A nanobody against a FeoA-like domain, one mutant at a time

The surface covered by this nanobody was a patchwork: a short helix rich in charged side chains, the edges of neighbouring strands, and an exposed loop of proline, leucine and glycine. It belonged to a ferrous iron transporter FeoA-like domain-containing protein from Verrucomicrobiota. Nobody measured binding here; every structure and outcome came from computational prediction.

The target had this sequence: MPAARQPLSALPVGTKGTVAEIQIPPESRSRLLEMGLLVGTAVELIRFAPLGDPVEIKVRGYHLTLRKHEADLILVQPST

The nanobody started from this one: QVQLVESGGALVQPGGSLRLSCAASGFTVSPATMRWYRQAPGKEREWVAGISSEEGLTSYEDSVKGRFTISRDDARNTVYLQMNSLKPEDTAVYYCAAEEYSKDNPTVRYDYWGQGTQVTVSS

This is the structural model for those sequences.
């Protein structure tokens, strides 16, 4: 069975997956969309900083950092 | 000692509503990320909804969006899941979960779970 969708922030470090939905309010999304974080984008969870914020992910061969509250609102379909 | 206690699970008819409660002790819910999960018989546990530690931003699994609402009452140290328009597919044990970072080593994350509350939606 495919793994269920869950928030990016709920994944173990090292997990790969595909962005399934971005529930961040549209007015707050522009930075992420400009950096190529779209529905269907492959992502890998790289690490959590102390206290869980920020969160580092790999997208399209480069690394992005997200605030914890952003990672809480990005749903991912884990691949493995 | 951290404890999460879910309540409010019941047998309801399709189309009905329930409100689940998750009362926390041993930590404060407002700075934590709180989530609801559910597990139907023979299925893996799945994430249902979450409320972020900042500003109370909420997120939902697609099949419950528009029907379920997660909320937080900081004065009561309690998280709620309001479930409307219930369907037989919503039948499951519902679990409250909390994410907390260690004071001694803030790179360490603890995940706490309640024992669950049974929701049954039956025609």
């Amino acid at each position: 069975m495919p793994a269920a969708r869950q928030p990016l922030s709920a994944l173990p470090v090292g997990t790969k997956g595909t962005v399934a939905e971005i529930q961040i309010p549209p007015e707050s999304r522009s930075r992420l969309l400009e950096m190529g974080l779209l529905v269907g984008t492959a992502v890998e969870l790289i690490r959590f900083a102390p206290l869980g914020d920020p969160v580092e992910i790999k997208v399209r061969g480069y690394h992005l950092t997200l605030r914890k509250h952003e990672a809480d609102l990005i749903l991912v379909q884990p691949s493995t | 000692q951290v404890q999460l206690v879910e309540s409010g699970g019941a047998l309801v008819q399709p189309g009905g509503s329930l409100r689940l409660s998750c009362a926390a002790s041993g930590f404060t819910v407002s700075p934590a990320t709180m989530r609801w999960y559910r597990q139907a018989p023979g299925k893996e546990r799945e994430w249902v909804a979450g409320i972020s530690s900042e500003e109370g931003l909420t997120s939902y699994e697609d099949s419950v969006k528009g029907r379920f609402t997660i909320s937080r009452d900081d004065a009561r140290n309690t998280v709620y899941l309001q479930m409307n328009s219930l369907k037989p597919e919503d039948t499951a044990v519902y679990y409250c979960a909390a994410e907390e970072y260690s004071k001694d080593n803030p790179t360490v994350r603890y995940d706490y779970w309640g024992q669950g509350t049974q929701v049954t939606v039956s025609s």

With each chain numbered sequentially, rather than by an antibody scheme, the starting model looked like this. In the binder's CDR1, T33 hydrogen-bonded to target K68, and R35 to target S9. CDR2 lay along the charged helix, with S52, E54 and L57 meeting target D72, H69 and L73, respectively. In CDR3, E99 formed a salt bridge with target K68, while Y101, P106 and T107 covered the target loop from P50 to G52. From the framework, W47 rested on target Q6, P7 and L75, and K65 paired with target E21. Each mutant was built on, and compared with, the best design so far, the current lead.

The first mutant, T33→N + E54→L + Y101→P, was predicted to be severely damaging. It altered all three binder loops, replacing the threonine bonded to target K68, the glutamate against target H69 and the aromatic ring over target L51 and G52. The mutant could not be placed reliably on the target, so its new contacts were unknown, and no single mutation could be blamed.

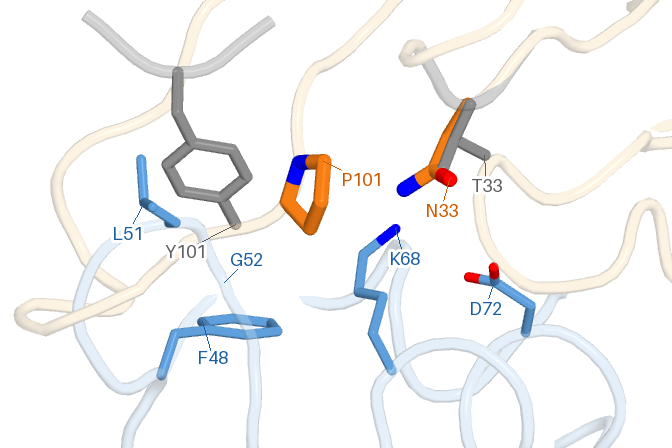
T33→N and Y101→P are overlaid on the starting pose near target F48, L51, G52, K68 and D72, with old side chains gray, new ones orange and target residues blue. Dashes in these pictures mark polar contacts in a single prediction; the description keeps to bonds found in a majority of the models.

On its own, T33→N was predicted to be damaging. Asparagine can form hydrogen bonds too, but its amide sits farther from the backbone than threonine's hydroxyl, which may have spoiled the fit of CDR1 to target K68. No dependable model of the complex emerged to check that idea, and the starting design remained the current lead.

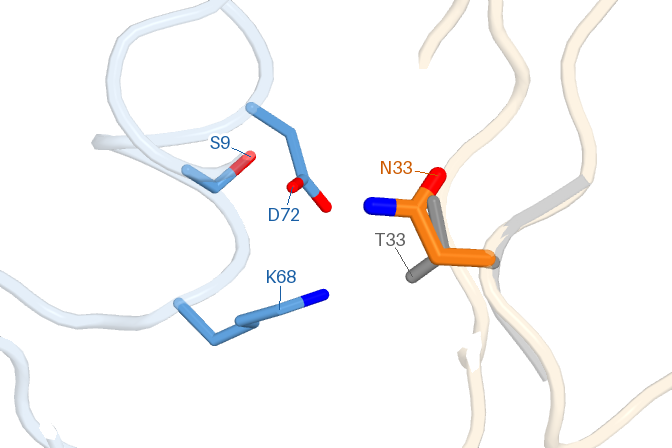
T33→N is overlaid on the starting pose beside target S9, K68 and D72.

For A32→P + S52→T + D111→N, the prediction was strongly advantageous. In CDR2, the serine had hydrogen-bonded to target D72; threonine, larger by a methyl group, instead nestled against target H69, D72 and L73. Nearby, binder T33 gained a hydrogen bond to target D72 and binder E55 reached target H69, although binder E99 came close to the like charge of D72. Position 32 in CDR1 and position 111 in CDR3 had no lasting contact before or after. A snugger fit on the helix was a plausible explanation, though this mutant could not divide the credit. All three mutations were carried forward.

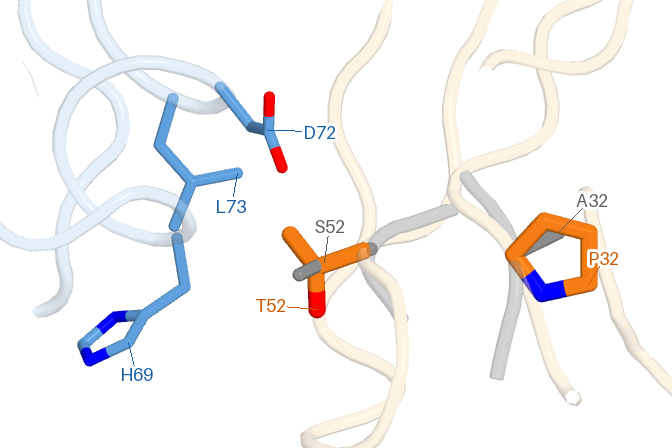
S52→T and A32→P appear with target H69, D72 and L73.

R109→M, in CDR3, came out as severely damaging in the prediction. In the current lead, the arginine hydrogen-bonded to the backbone of target S9 and L11 while leaning on target F48. Methionine offers a long, flexible chain but no side-chain hydrogen-bond donor, which probably explained why the mutant found no convincing position on the target.

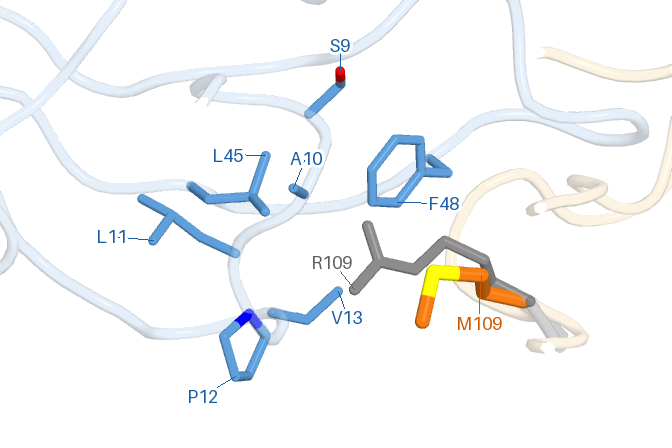
R109→M is overlaid on the earlier pose among target residues including S9, L11 and F48.

Next came S59→M in CDR2, also predicted to be highly damaging. The serine had only grazed target Q23, D72 and L73, so lost contacts hardly explained the result. Perhaps the space was too tight for methionine, but the mutant's placement was too uncertain to tell.

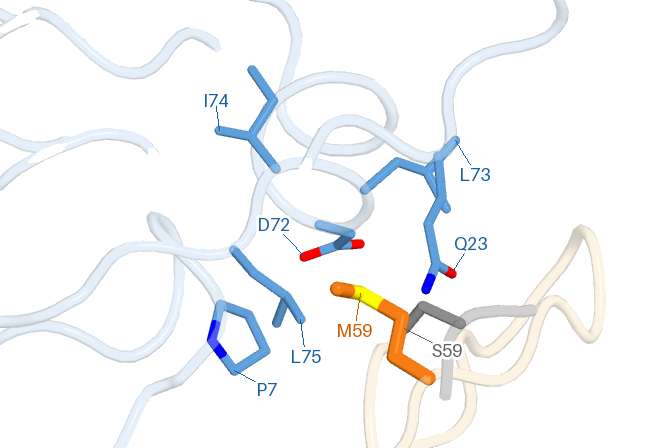
S59→M is shown with target residues including Q23, D72 and L73.

The model judged T52→N damaging. Asparagine kept the contact with target H69 and made a hydrogen bond to target D72, but gave up threonine's packing against D72 and L73. Binder E54 also came near target D53, acid beside acid. Apparently a hydrogen bond at this CDR2 position did not make up for a close fit, and the threonine stayed.

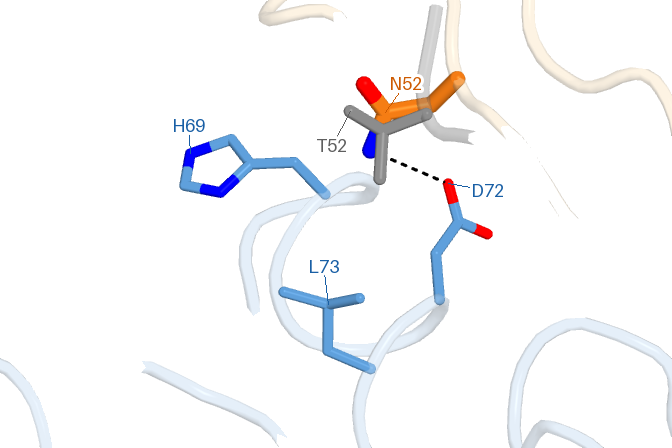
T52→N faces target H69, D72 and L73.

With R109→I, the predicted effect was severely damaging, and no trustworthy complex was obtained. Isoleucine is hydrophobic and might in principle suit target F48, but it is short and its side chain cannot bond to the backbone of target S9 and L11. Together with the methionine result, this suggested that arginine's polar tip mattered.

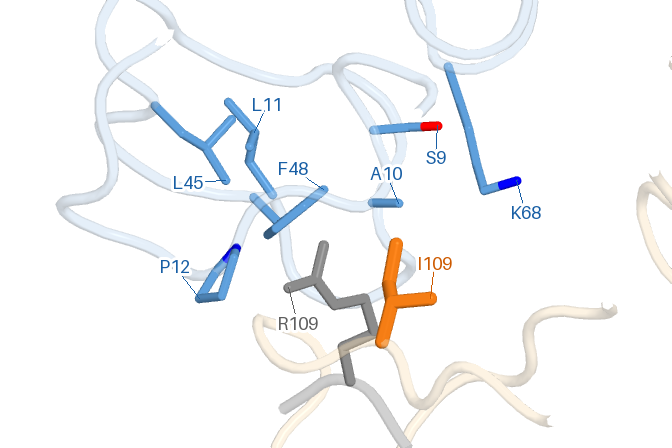
R109→I appears with target residues including S9, L11 and F48.

P32→L + E55→Y + T107→G was predicted to be advantageous. In CDR3, T107 had rested against target P50, whereas the glycine formed a backbone-to-backbone hydrogen bond with it, perhaps because a flexible residue with no side chain let the loops approach. In CDR2, tyrosine took over glutamate's contact with target H69, offering an aromatic ring to the histidine. Binder position 32 still had no stable partner. The separate contributions were unresolved, and the triple mutant became the current lead.

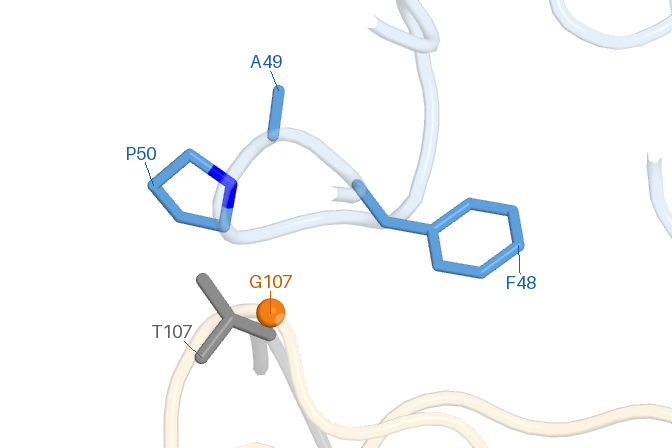
T107→G lies beside target F48, A49 and P50.

A strongly damaging prediction followed for T33→N + E54→Q + P106→L. Binder T33 had been hydrogen-bonded to target K68 and D72, binder P106 had lain against target P50, and E54 had no persistent contact in this lead. The new contacts could not be read reliably. Asparagine at 33 had already hurt by itself, making it a suspect, though losing the rigid CDR3 proline may have added to the cost.

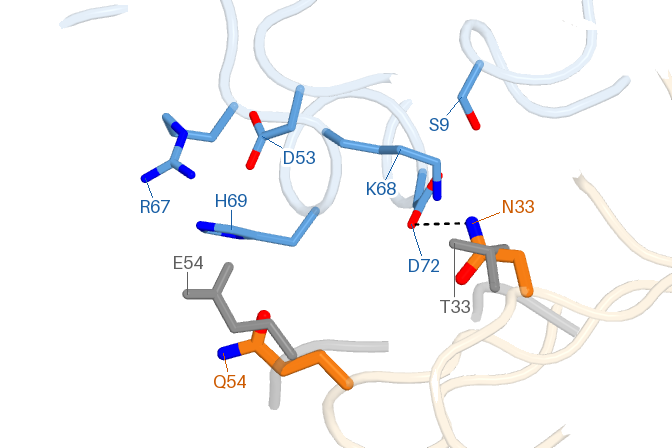
T33→N and E54→Q are shown with target S9, D53, R67, K68, H69 and D72.

R35→W + S59→T + E99→T was likewise predicted to be highly damaging. The CDR1 arginine had touched target P7 and A10, hydrogen-bonded to S9 and formed a salt bridge with D72; tryptophan merely pressed against P7 and D72. In CDR3, T99 lost the salt bridge to target K68. Binder T59 did gain a hydrogen bond to target Q23 and contact with L73, but binder T52 slipped off target D72, and binder G107 lost its bond to target P50. Removing the charged partners of the helix was the likeliest cause, although neither loss was tested alone.

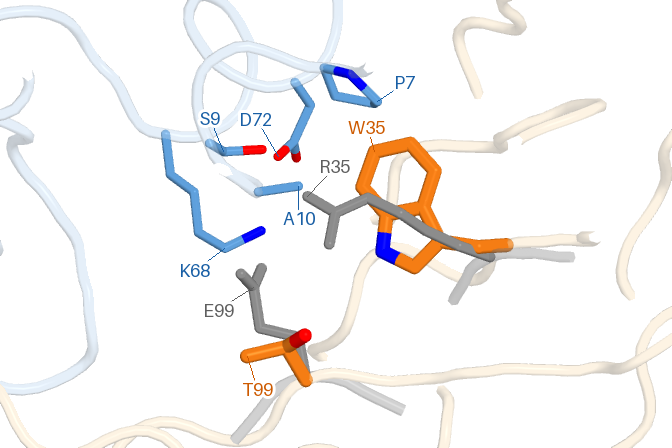
R35→W and E99→T appear with target P7, S9, A10, K68 and D72.

The computed effect of R35→I + Y101→S + P106→W was severely damaging. Isoleucine could not reproduce arginine's polar links to target S9 and D72. Serine lacked the ring that had spread across target F48, L51, G52 and K68, and tryptophan put a bulky group where proline had met target P50. Any of these could have accounted for the lack of a credible complex.

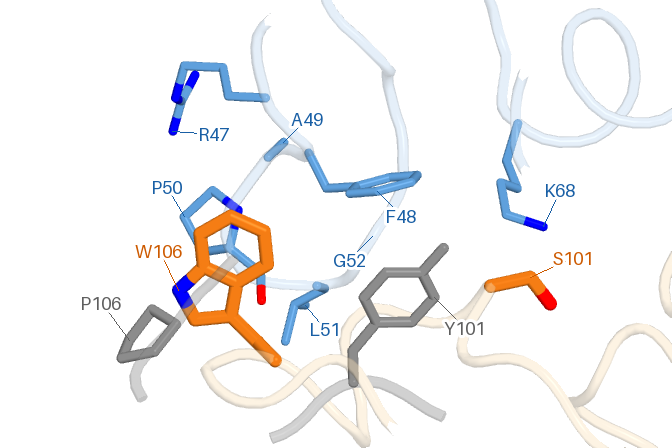
Y101→S and P106→W are overlaid on the earlier pose near target R47 to G52 and K68.

T52→S + E54→G + V108→E was predicted to be damaging. Serine hydrogen-bonded to target D72 and stayed against it, but no longer covered H69 and L73. Binder position 54 had no regular partner either way, and the new E108 only brushed target V13 and F48, where valine had made no lasting contact. Elsewhere in CDR3, G107 switched its backbone bond from target P50 to F48, and Y101 let go of target K68. Either loop could have been responsible.

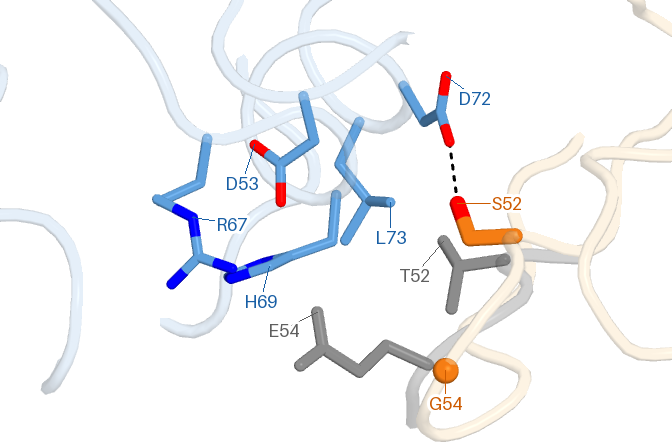
T52→S and E54→G are shown with target D53, R67, H69, D72 and L73.

Tried on this newer lead, R109→I was again predicted to be severely damaging. The arginine's bonds to the backbone of target S9 and L11 were taken away, along with its fit against F48, and the binder's position became uncertain. The mutations adopted in the meantime had evidently not made it dispensable.

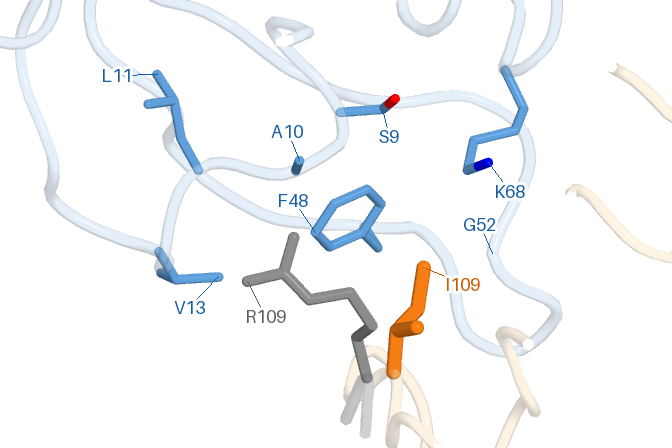
R109→I is drawn with target residues including S9, L11, V13 and F48.

For T58→I + Y101→V + P106→L, the forecast was heavily damaging, with no reliable arrangement of the two proteins. T58 in CDR2 had scarcely reached target L73, while Y101 and P106 had covered much of the target's F48 to G52 stretch. That made the CDR3 mutations the more natural suspects, since valine cannot span the surface that a tyrosine ring does.

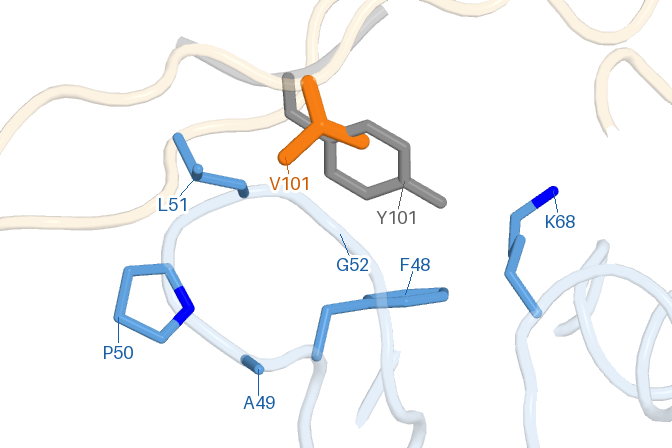
Y101→V is overlaid on the earlier pose beside target F48 to G52 and K68.

T33→H + Y55→S + P106→L also drew a severely damaging prediction. It put a ring in place of the small hydroxyl-bearing residue at target K68 and D72, removed the ring lying on target H69, and replaced the proline against target P50. Crowding at one site and lost packing at the others were both possible, but the model was too unsure to distinguish them.

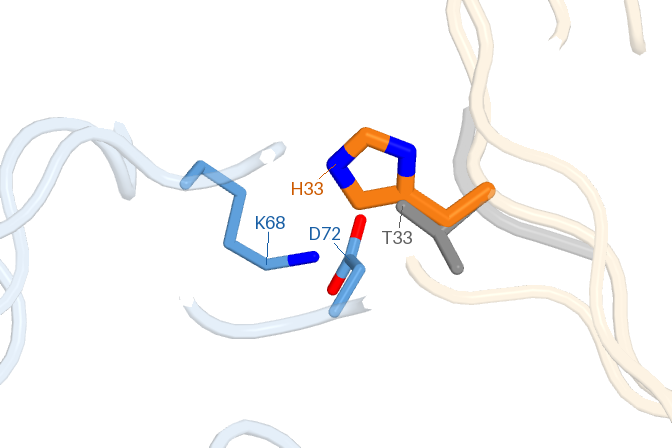
T33→H is overlaid on the earlier pose next to target K68 and D72.

The mutant T33→K + T52→D + Y55→M was predicted to be very damaging as well. Judging from the current lead, lysine would have sat beside target K68 and aspartate beside target D72, each next to its own charge, while methionine replaced the tyrosine on target H69. Repulsion was a reasonable inference, though no settled complex was available to confirm it.

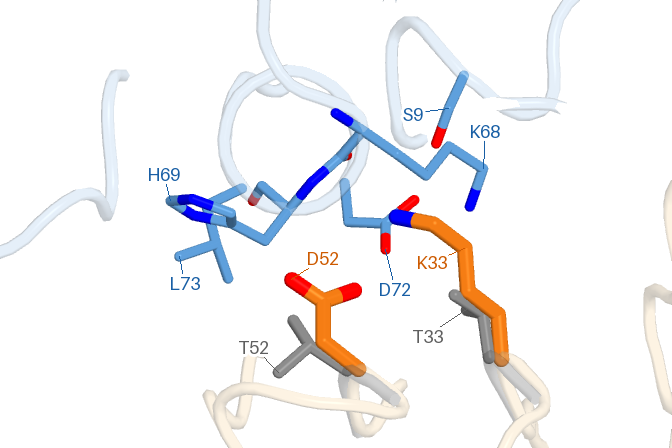
T33→K and T52→D are overlaid on the earlier pose with target S9, K68, H69, D72 and L73.

L32→P, which returned proline to CDR1, was predicted to be advantageous and was carried forward. Neither residue held a contact with the target. Elsewhere, binder K103 settled on target L51, while binder T33 and E46 lost their packing on target D72 and A4, respectively. These shifts did not clearly explain the gain; proline may have stiffened the loop next to T33. The result also implied that the earlier benefit had come from E55→Y, T107→G or both, rather than from the accompanying leucine.

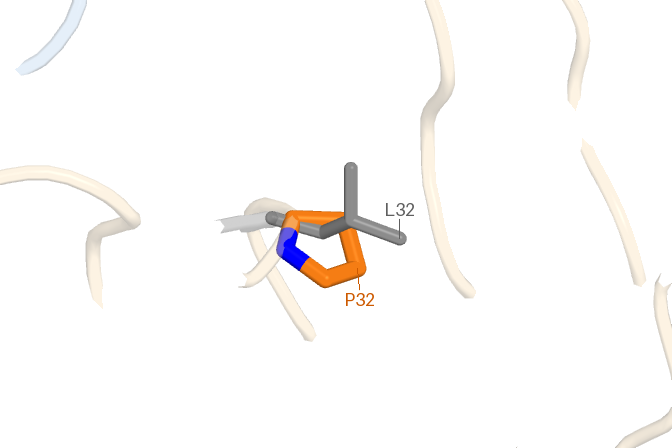
L32→P is shown with no target residue close enough to be drawn.

As a single mutation, T52→S was damaging in the prediction. Serine still lay against target D72, but lost H69 and L73. Although binder L57 picked up target H69, binder T33 lost its hydrogen bond to target D72, and binder R35 left target P7. Since only a methyl group had been removed, that group seemed both to fill space against the helix and to help seat its neighbours.

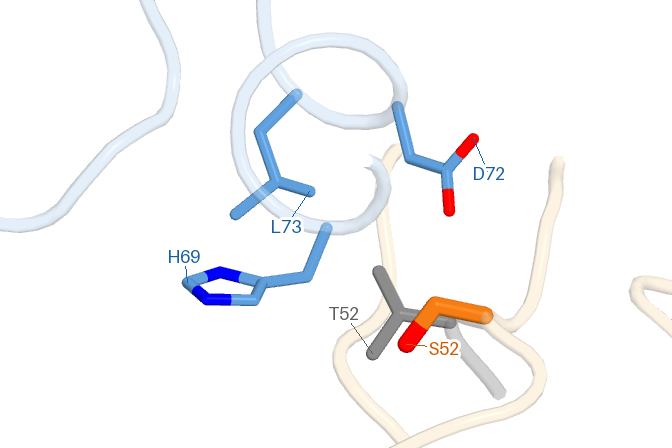
T52→S sits opposite target H69, D72 and L73.

T33→V + T52→A + S102→T was predicted to be severely damaging and gave no interpretable complex. Valine has threonine's shape but lacks the hydroxyl that bonded to target K68 and D72, and alanine offered less surface to target H69, D72 and L73. S102 in CDR3 had only skimmed target P50 and L51, so the two lost threonines were the more probable causes.

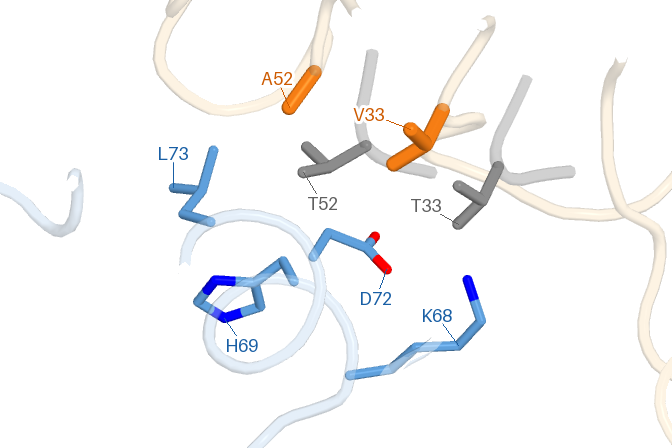
T52→A and T33→V are overlaid on the earlier pose with target K68, H69, D72 and L73.

The best design overall was therefore the one produced by L32→P. It differed from the start by A32→P + S52→T + E55→Y + T107→G + D111→N, ranked far above it, and had a confidently predicted interface.

Its sequence was: QVQLVESGGALVQPGGSLRLSCAASGFTVSPPTMRWYRQAPGKEREWVAGITSEYGLTSYEDSVKGRFTISRDDARNTVYLQMNSLKPEDTAVYYCAAEEYSKDNPGVRYNYWGQGTQVTVSS

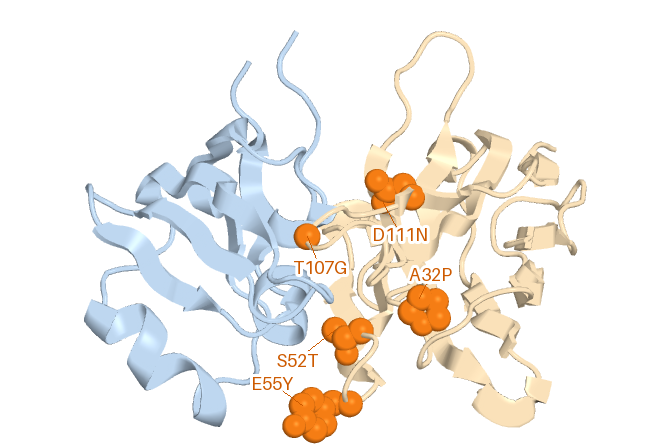
The whole final complex is shown with the target pale blue, the binder pale orange and the side chains that differ from the start as orange spheres.

So what did this target want from a binder? At its charged helix, the predictions favored compact threonines: binder T33 to hydrogen-bond with target K68 and D72, and binder T52 to fit against H69, D72 and L73. They favored arginine at binder 109, reaching the backbone of target S9 and L11, and proline over leucine at binder 32, just outside the interface. Single mutations supported each of these preferences.

Less certainly, because the evidence came from combined mutations, they favored binder R35 and E99 as opposite charges for target D72 and K68, a tyrosine at binder 55 against target H69, and an aromatic Y101, a rigid P106 and a flexible G107 along the target loop around P50. Framework W47 and K65 also formed part of the modelled interface, but were never varied. The predictions argued against longer, smaller or charged replacements for the two threonines, a bulky methionine at binder 59, loss of the ring at binder 101, and hydrophobic substitutes for the arginines that made the polar links.